The surface this binder covers is a patch of helix, loop and strand, where aromatic rings and a proline lie among positively charged side chains. It belongs to a KTSC domain-containing protein from an unclassified Pedobacter, and the binder is a 69-residue minibinder. Every structure and verdict on binding here comes from prediction, not measurement.

Target: MAKAETGERLLNTDQKIITSASQTTLYVDYSVKEEILEVAYRPDKIYHYFNVKRKVWQDYKNTVEAGESSGQFVNFRIKPFYKFDRIV

Starting binder: QYEPFEGFYQSIEEAREEGDREELEDLLKNARKLEKVVRKDKDLSSEERKEALKELKDLMDIAEEILNQ

Predicted structure:
């Protein structure tokens, strides 16, 4: 696994969802153990959001799988509420 | 103080540091949408609603001041 250039590691979990249809996100990923949401924004920024409970992740996953907007979810349900680090 | 909007404060600070006016405008738009949701949320007590609305106003004032510089 390649190490992150800013000192944090990419999650690379089995939860990862590629969001090819999104104009906002490249993929989203989630660590159940650490409660970290990883969002890769177009074109090349990656953020970790902390203390994101599994239920919120399930809502995000359901949103993306239903073909609903990944960008609106992150803007409305994630960014306002969770502290973050920029990995890339 | 009121902690639910910690992400907004951090996002505003990041956008200021990067000079990202488009992000500040997007943050304002999102805050206005949340303000409408808070005003209509029947599960909030009167005090909870008042505190959330005050915090959102403070956030929007900060973002607007940066944009007007």
């Amino acid at each position: 696994m390649a190490k992150a250039e800013t000192g944090e590691r990419l999650l690379n979990t089995d939860q990862k969802i590629i969001t090819s249809a999104s104009q906002t996100t490249l993929y989203v990923d989630y660590s159940v153990k650490e409660e970290i949401l990883e969002v890769a924004y177009r074109p090349d920024k990656i953020y970790h959001y902390f203390n994101v409970k599994r239920k919120v992740w399930q809502d995000y996953k359901n949103t993306v799988e239903a073909g609903e907007s990944s960008g609106q979810f992150v803007n409305f349900r994630i960014k306002p509420f969770y502290k973050f680090d920029r990995i890339v | 103080q009121y902690e639910p909007f910690e992400g907004f404060y951090q996002s505003i600070e990041e956008a200021r540091e990067e000079g990202d006016r488009e992000e500040l405008e997007d943050l304002l738009k999102n805050a206005r949408k949340l303000e409408k949701v808070v005003r209509k949320d029947k599960d909030l007590s009167s005090e909870e609603r008042k505190e959330a609305l005050k915090e959102l106003k403070d956030l929007m004032d900060i973002a607007e001041e940066i944009l007007n510089q």

Substitutions are always in the binder. Each mutant is built from, and compared with, the best design so far, called the reference.

## Mutant 1: position 11

What does Ser11Asp do in the binder's first helix? The serine only grazes the target's Lys79 and Phe84.

Result: The calculation strongly disfavors it and finds no reliable pose. Despite the nearby lysine, a carboxylate may be hard to accommodate here.

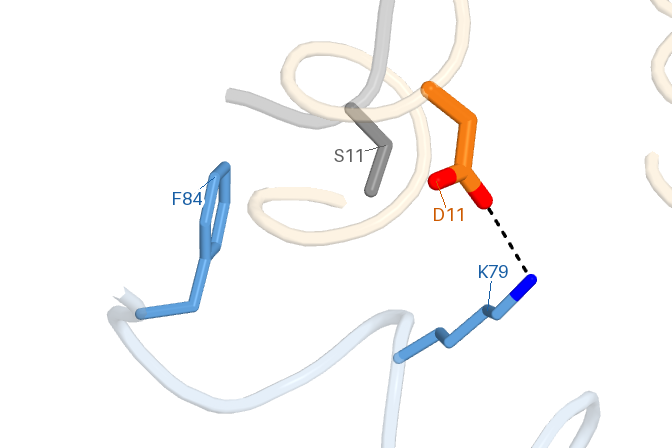
Ser11Asp beside target Lys79 and Phe84, with the old side chain gray, the new one orange and target residues blue. These views use one predicted model apiece and draw its polar contacts as dashes; some don't hold up in repeat predictions, and the text doesn't count them.

## Mutant 2: positions 30 and 34

How does the second helix take Asn30Lys/Leu34Val? Asn30 brushes the target's Asn75, while Leu34 lightly meets its Phe76, Pro80 and Phe81.

Result: The pair is expected to hurt badly, and the binder's placement becomes uncertain. Lysine adds charge near a basic surface and valine shortens a nonpolar side chain, so either could be responsible.

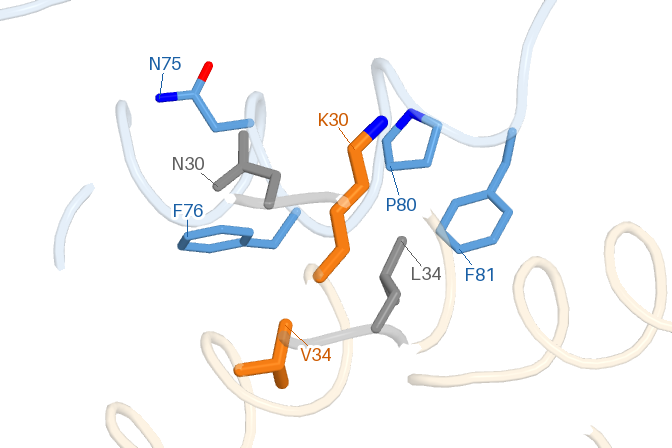
Asn30Lys/Leu34Val with target Asn75, Phe76, Pro80 and Phe81.

## Mutant 3: position 8

What comes of Phe8Leu? Phe8 rests against the target's Pro80, and their backbones share a hydrogen bond.

Result: Leucine is strongly favored by the calculation, and this mutant becomes the reference. It keeps both contacts and adds a backbone hydrogen bond to the target's Lys79, while the binder's Leu34 settles against target Phe81. A smaller hydrophobic side chain may let the helix sit more snugly.

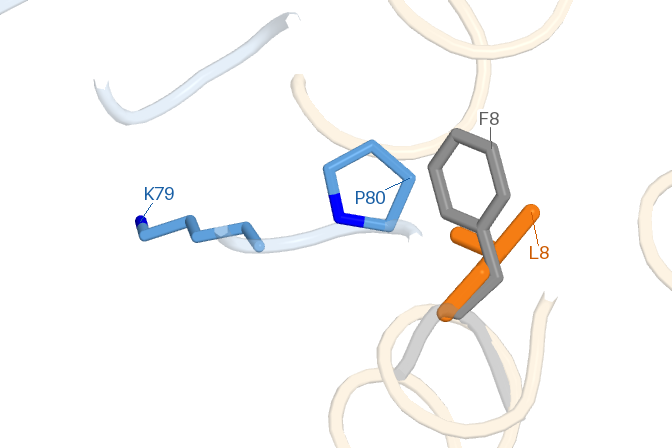
Phe8Leu with target Lys79 and Pro80.

## Mutant 4: positions 14 and 33

What about Glu14Asp/Lys33Arg, which preserves both charges? Glu14 hydrogen-bonds to the target's Tyr47 and lies against that ring and Phe84. Lys33 leans on target Phe76.

Result: These substitutions are expected to hurt greatly, and no dependable pose emerges. Aspartate may be too short to reach the tyrosine, though the arginine could also be at fault.

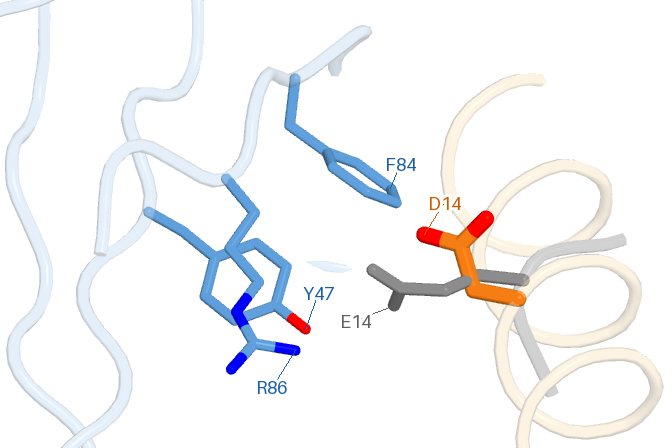
Glu14Asp, one of the two substitutions, with target Tyr47, Phe84 and Arg86.

## Mutant 5: positions 6 and 33

How does Glu6Pro/Lys33Thr fare? In the reference, Glu6 lies against the target's Lys83, and Lys33 against its Phe76.

Result: The combination is expected to help, and both substitutions carry forward. Pro6 contacts target Phe81 as well as Lys83, and Thr33 stays on Phe76, although the binder's Leu8 and Leu34 lose their packing on Pro80 and Phe81, respectively. Proline often suits the start of a helix and adds nonpolar surface, but the gain cannot be assigned to either change alone.

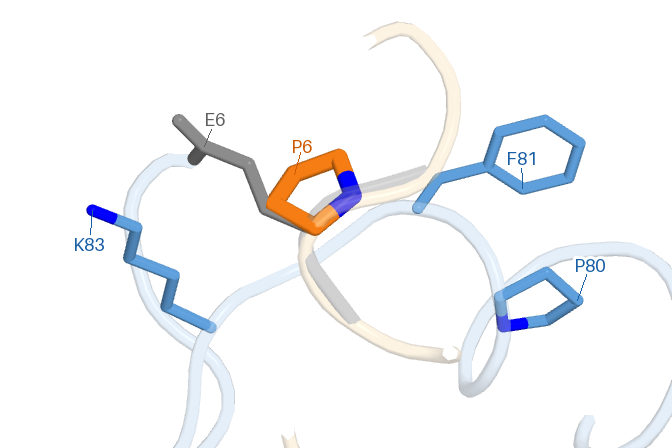
Glu6Pro, one of the two substitutions, with target Pro80, Phe81 and Lys83.

## Mutant 6: position 33

What happens when Thr33Phe brings in an aromatic ring? The threonine sits against the target's Phe76.

Result: The calculation disfavors it. Phe33 still meets Phe76, and the binder's Leu8 regains its packing on target Pro80, so the contacts do not explain the decline.

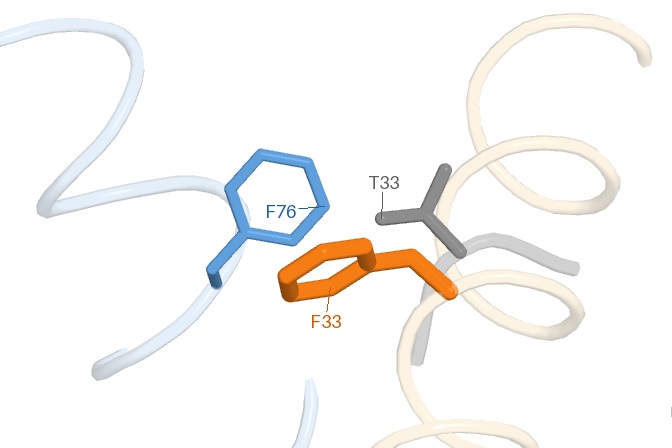
Thr33Phe with target Phe76.

## Mutant 7: position 33

And Thr33Ala, which trims that same neighbor of target Phe76 to a methyl group?

Result: Alanine is expected to hurt, though it keeps the contact. Since threonine beats both a larger and a smaller residue, its intermediate, branched shape may fit best.

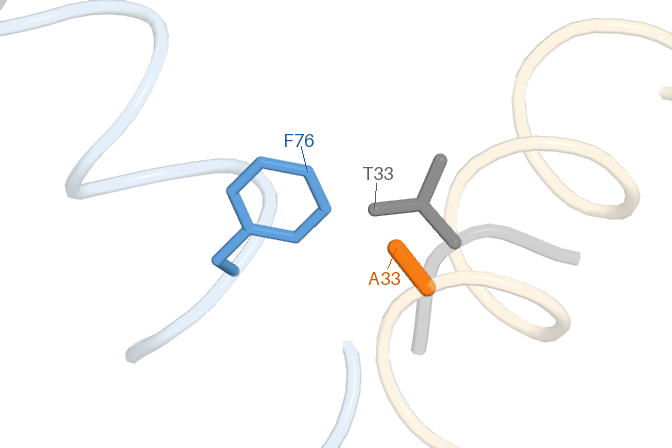
Thr33Ala with target Phe76.

## Mutant 8: position 7

What follows from Gly7Leu? The glycine's backbone hydrogen-bonds to that of the target's Pro80.

Result: Leucine is heavily disfavored, leaving the model without a trustworthy pose. With the two backbones so close, there is probably no room for a side chain.

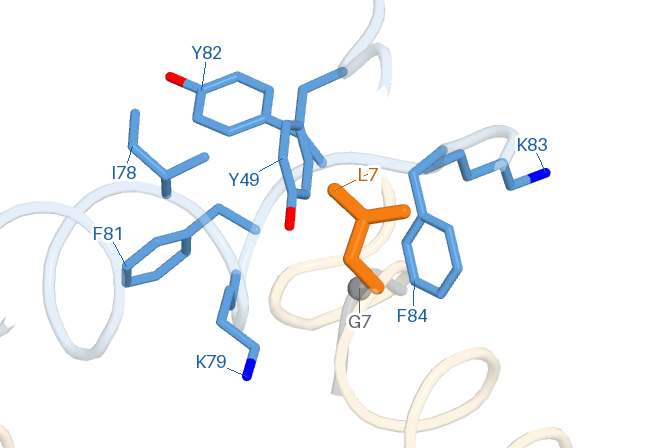
Gly7Leu laid onto the reference pose, among target Tyr49, Ile78, Lys79, Phe81, Tyr82, Lys83 and Phe84.

## Mutant 9: position 11

How does the longer acid of Ser11Glu compare? The serine still just skims the target's Lys79 and Phe84.

Result: It is expected to hurt substantially. Glu11 presses against both residues and the binder's Leu8 returns to target Pro80, but the salt bridge from binder Glu23 to Lys79 disappears. Together with the aspartate mutant, this suggests that extra bulk or negative charge disturbs the region around that lysine.

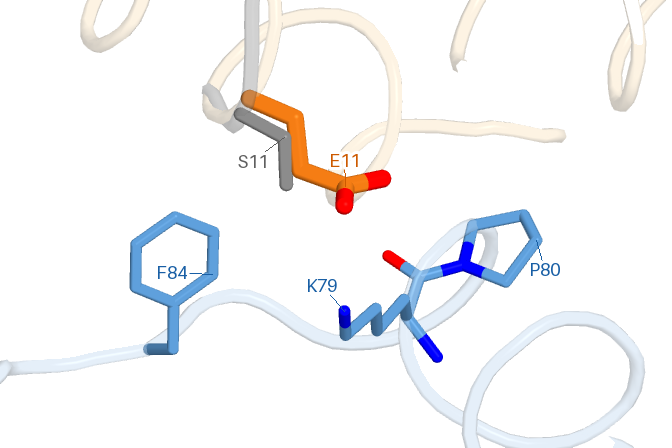
Ser11Glu with target Lys79, Pro80 and Phe84.

## Mutant 10: position 18

What is the effect of Glu18Gln, which swaps an acid for an amide? Glu18 forms a salt bridge with the target's Arg86.

Result: The calculation counts against glutamine, which holds no lasting contact with the target. The two side chains are similar in size, so the lost charge is the likely cause.

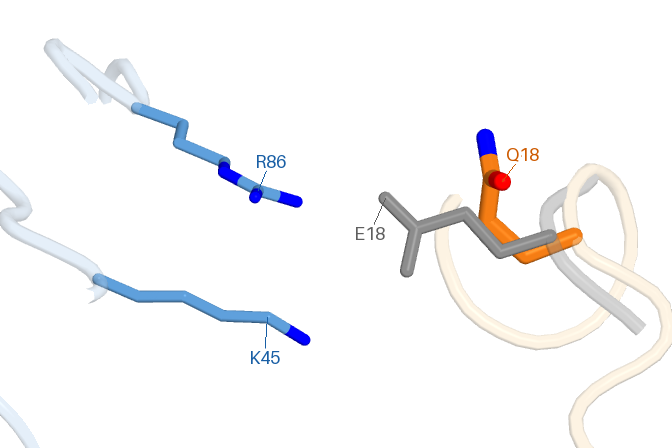
Glu18Gln with target Lys45 and Arg86.

## Mutant 11: position 4

Does Pro4Ile matter, in the loop before the first helix? The proline makes only glancing contact with the target's Phe81.

Result: Isoleucine is expected to help greatly and joins the reference. It merely brushes target Pro80 and Phe81. The binder's Leu8 packs against Pro80 again, but that also happened in disfavored mutants, so the contacts hardly account for the gain. Removing proline's constraint may let the loop settle better.

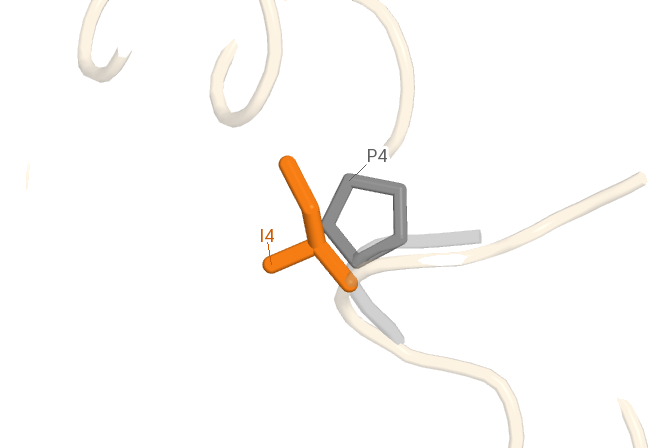
Pro4Ile, with no target residue close enough to be drawn.

## Mutant 12: position 30

Where does Asn30His lead? In the current reference, Asn30 rests on the target's Phe76.

Result: Histidine is disfavored by the calculation. It contacts both Asn75 and Phe76 on the target, so the drop has no obvious explanation. Touching more residues need not mean fitting better.

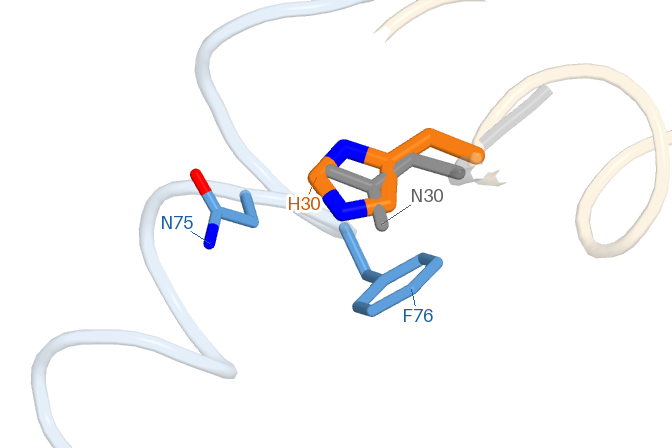
Asn30His with target Asn75 and Phe76.

## Mutant 13: position 5

What does Phe5Arg do to the binder's opening loop? Phe5 nestles against the target's Pro80 and Phe81.

Result: The calculation goes sharply against it and cannot place the binder with confidence. A flexible, charged side chain is probably a poor substitute for a ring against these nonpolar partners.

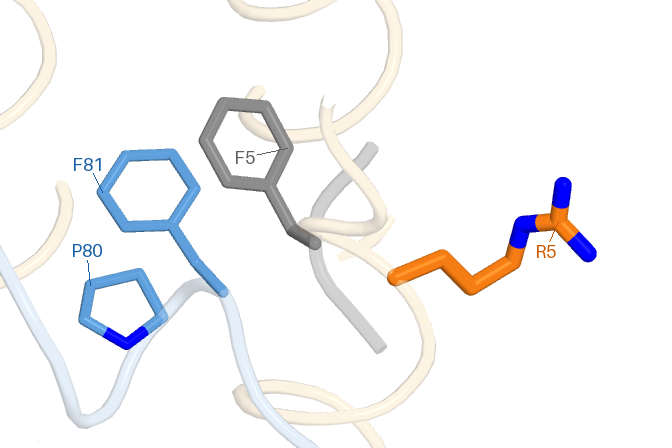
Phe5Arg with target Pro80 and Phe81.

## Mutant 14: position 8

How about Leu8Asn, a polar residue of roughly similar size? Leu8 lies against the target's Pro80 and shares a backbone hydrogen bond with it.

Result: Asparagine is expected to hurt severely, with no convincing pose. Phenylalanine and leucine both support a modelled complex, which suggests that this position needs a hydrophobic side chain.

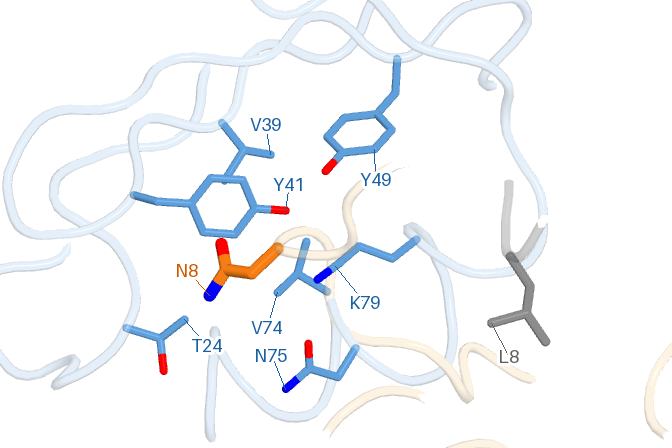
Leu8Asn laid onto the reference pose, among target Thr24, Val39, Tyr41, Tyr49, Val74, Asn75 and Lys79.

## Mutant 15: position 7

What happens with the small side chain of Gly7Ser? Gly7 still makes its backbone hydrogen bond to the target's Pro80.

Result: Even serine is strongly disfavored, and the pose is unresolved. As with leucine, simple lack of space is the likeliest reason.

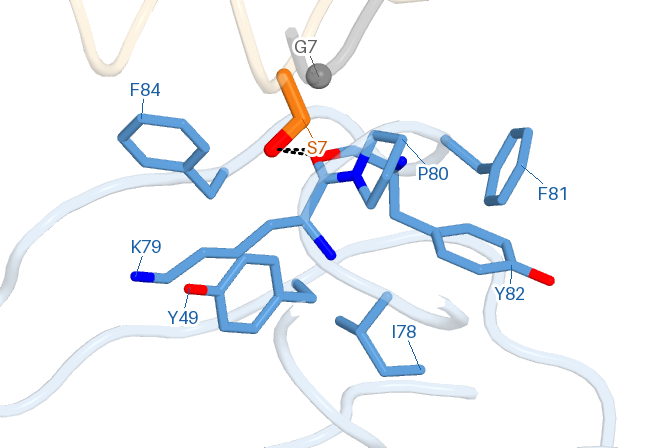
Gly7Ser among target Tyr49, Ile78, Lys79, Pro80, Phe81, Tyr82 and Phe84.

## Mutant 16: positions 5 and 7

What does Phe5Asn/Gly7Ile yield? Phe5 covers the target's Pro80 and Phe81, while Gly7 bonds to the Pro80 backbone.

Result: The pair is expected to hurt a great deal and gives no reliable pose. Losing the ring and crowding the glycine site both echo earlier mutants, but their separate effects are unknown.

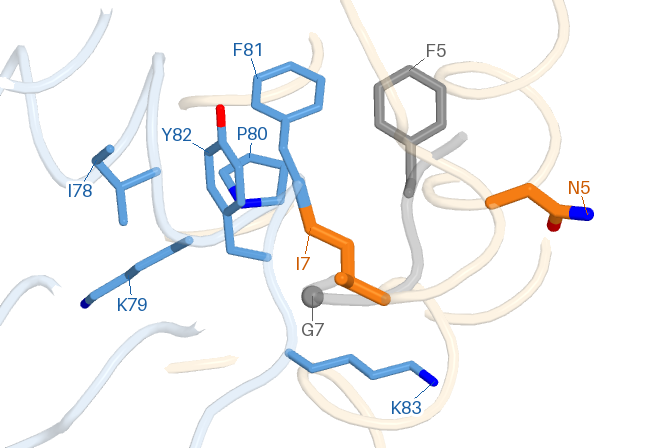
Phe5Asn/Gly7Ile with target Ile78, Lys79, Pro80, Phe81, Tyr82 and Lys83.

## What this target wants

The best design is mutant 11, which carries Pro4Ile/Glu6Pro/Phe8Leu/Lys33Thr and is strongly favored over the start, with a confidently predicted interface.

Final binder: QYEIFPGLYQSIEEAREEGDREELEDLLKNARTLEKVVRKDKDLSSEERKEALKELKDLMDIAEEILNQ

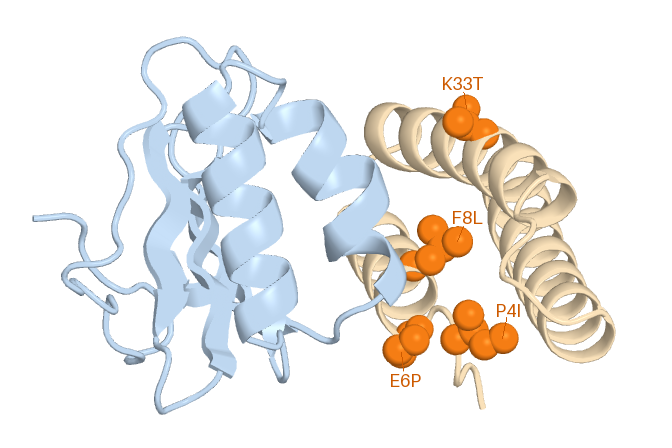
The final complex, with the target pale blue, the binder pale orange and side chains that differ from the start as orange spheres.

The predictions favor a close, largely nonpolar fit around the target's Pro80 and Phe81. On the binder, that means a ring at position 5, glycine at 7 and leucine at 8, with the last two making backbone hydrogen bonds to Pro80. Isoleucine is preferred to proline at 4, while Pro6 is supported only together with Thr33. Against target Phe76, modestly sized Asn30 and Thr33 do best among the residues tried.

Polar contacts complete the modelled interface. Binder Gln10 bonds to the backbone of target Phe84, Glu14 to Tyr47, and Glu18 and Glu23 pair with Arg86 and Lys79. Of these, only Glu18 is tested alone, and its charge appears to matter.

The calculations argue against adding a side chain at binder position 7, putting polar or charged residues at 5 or 8, and replacing Ser11 with an acid.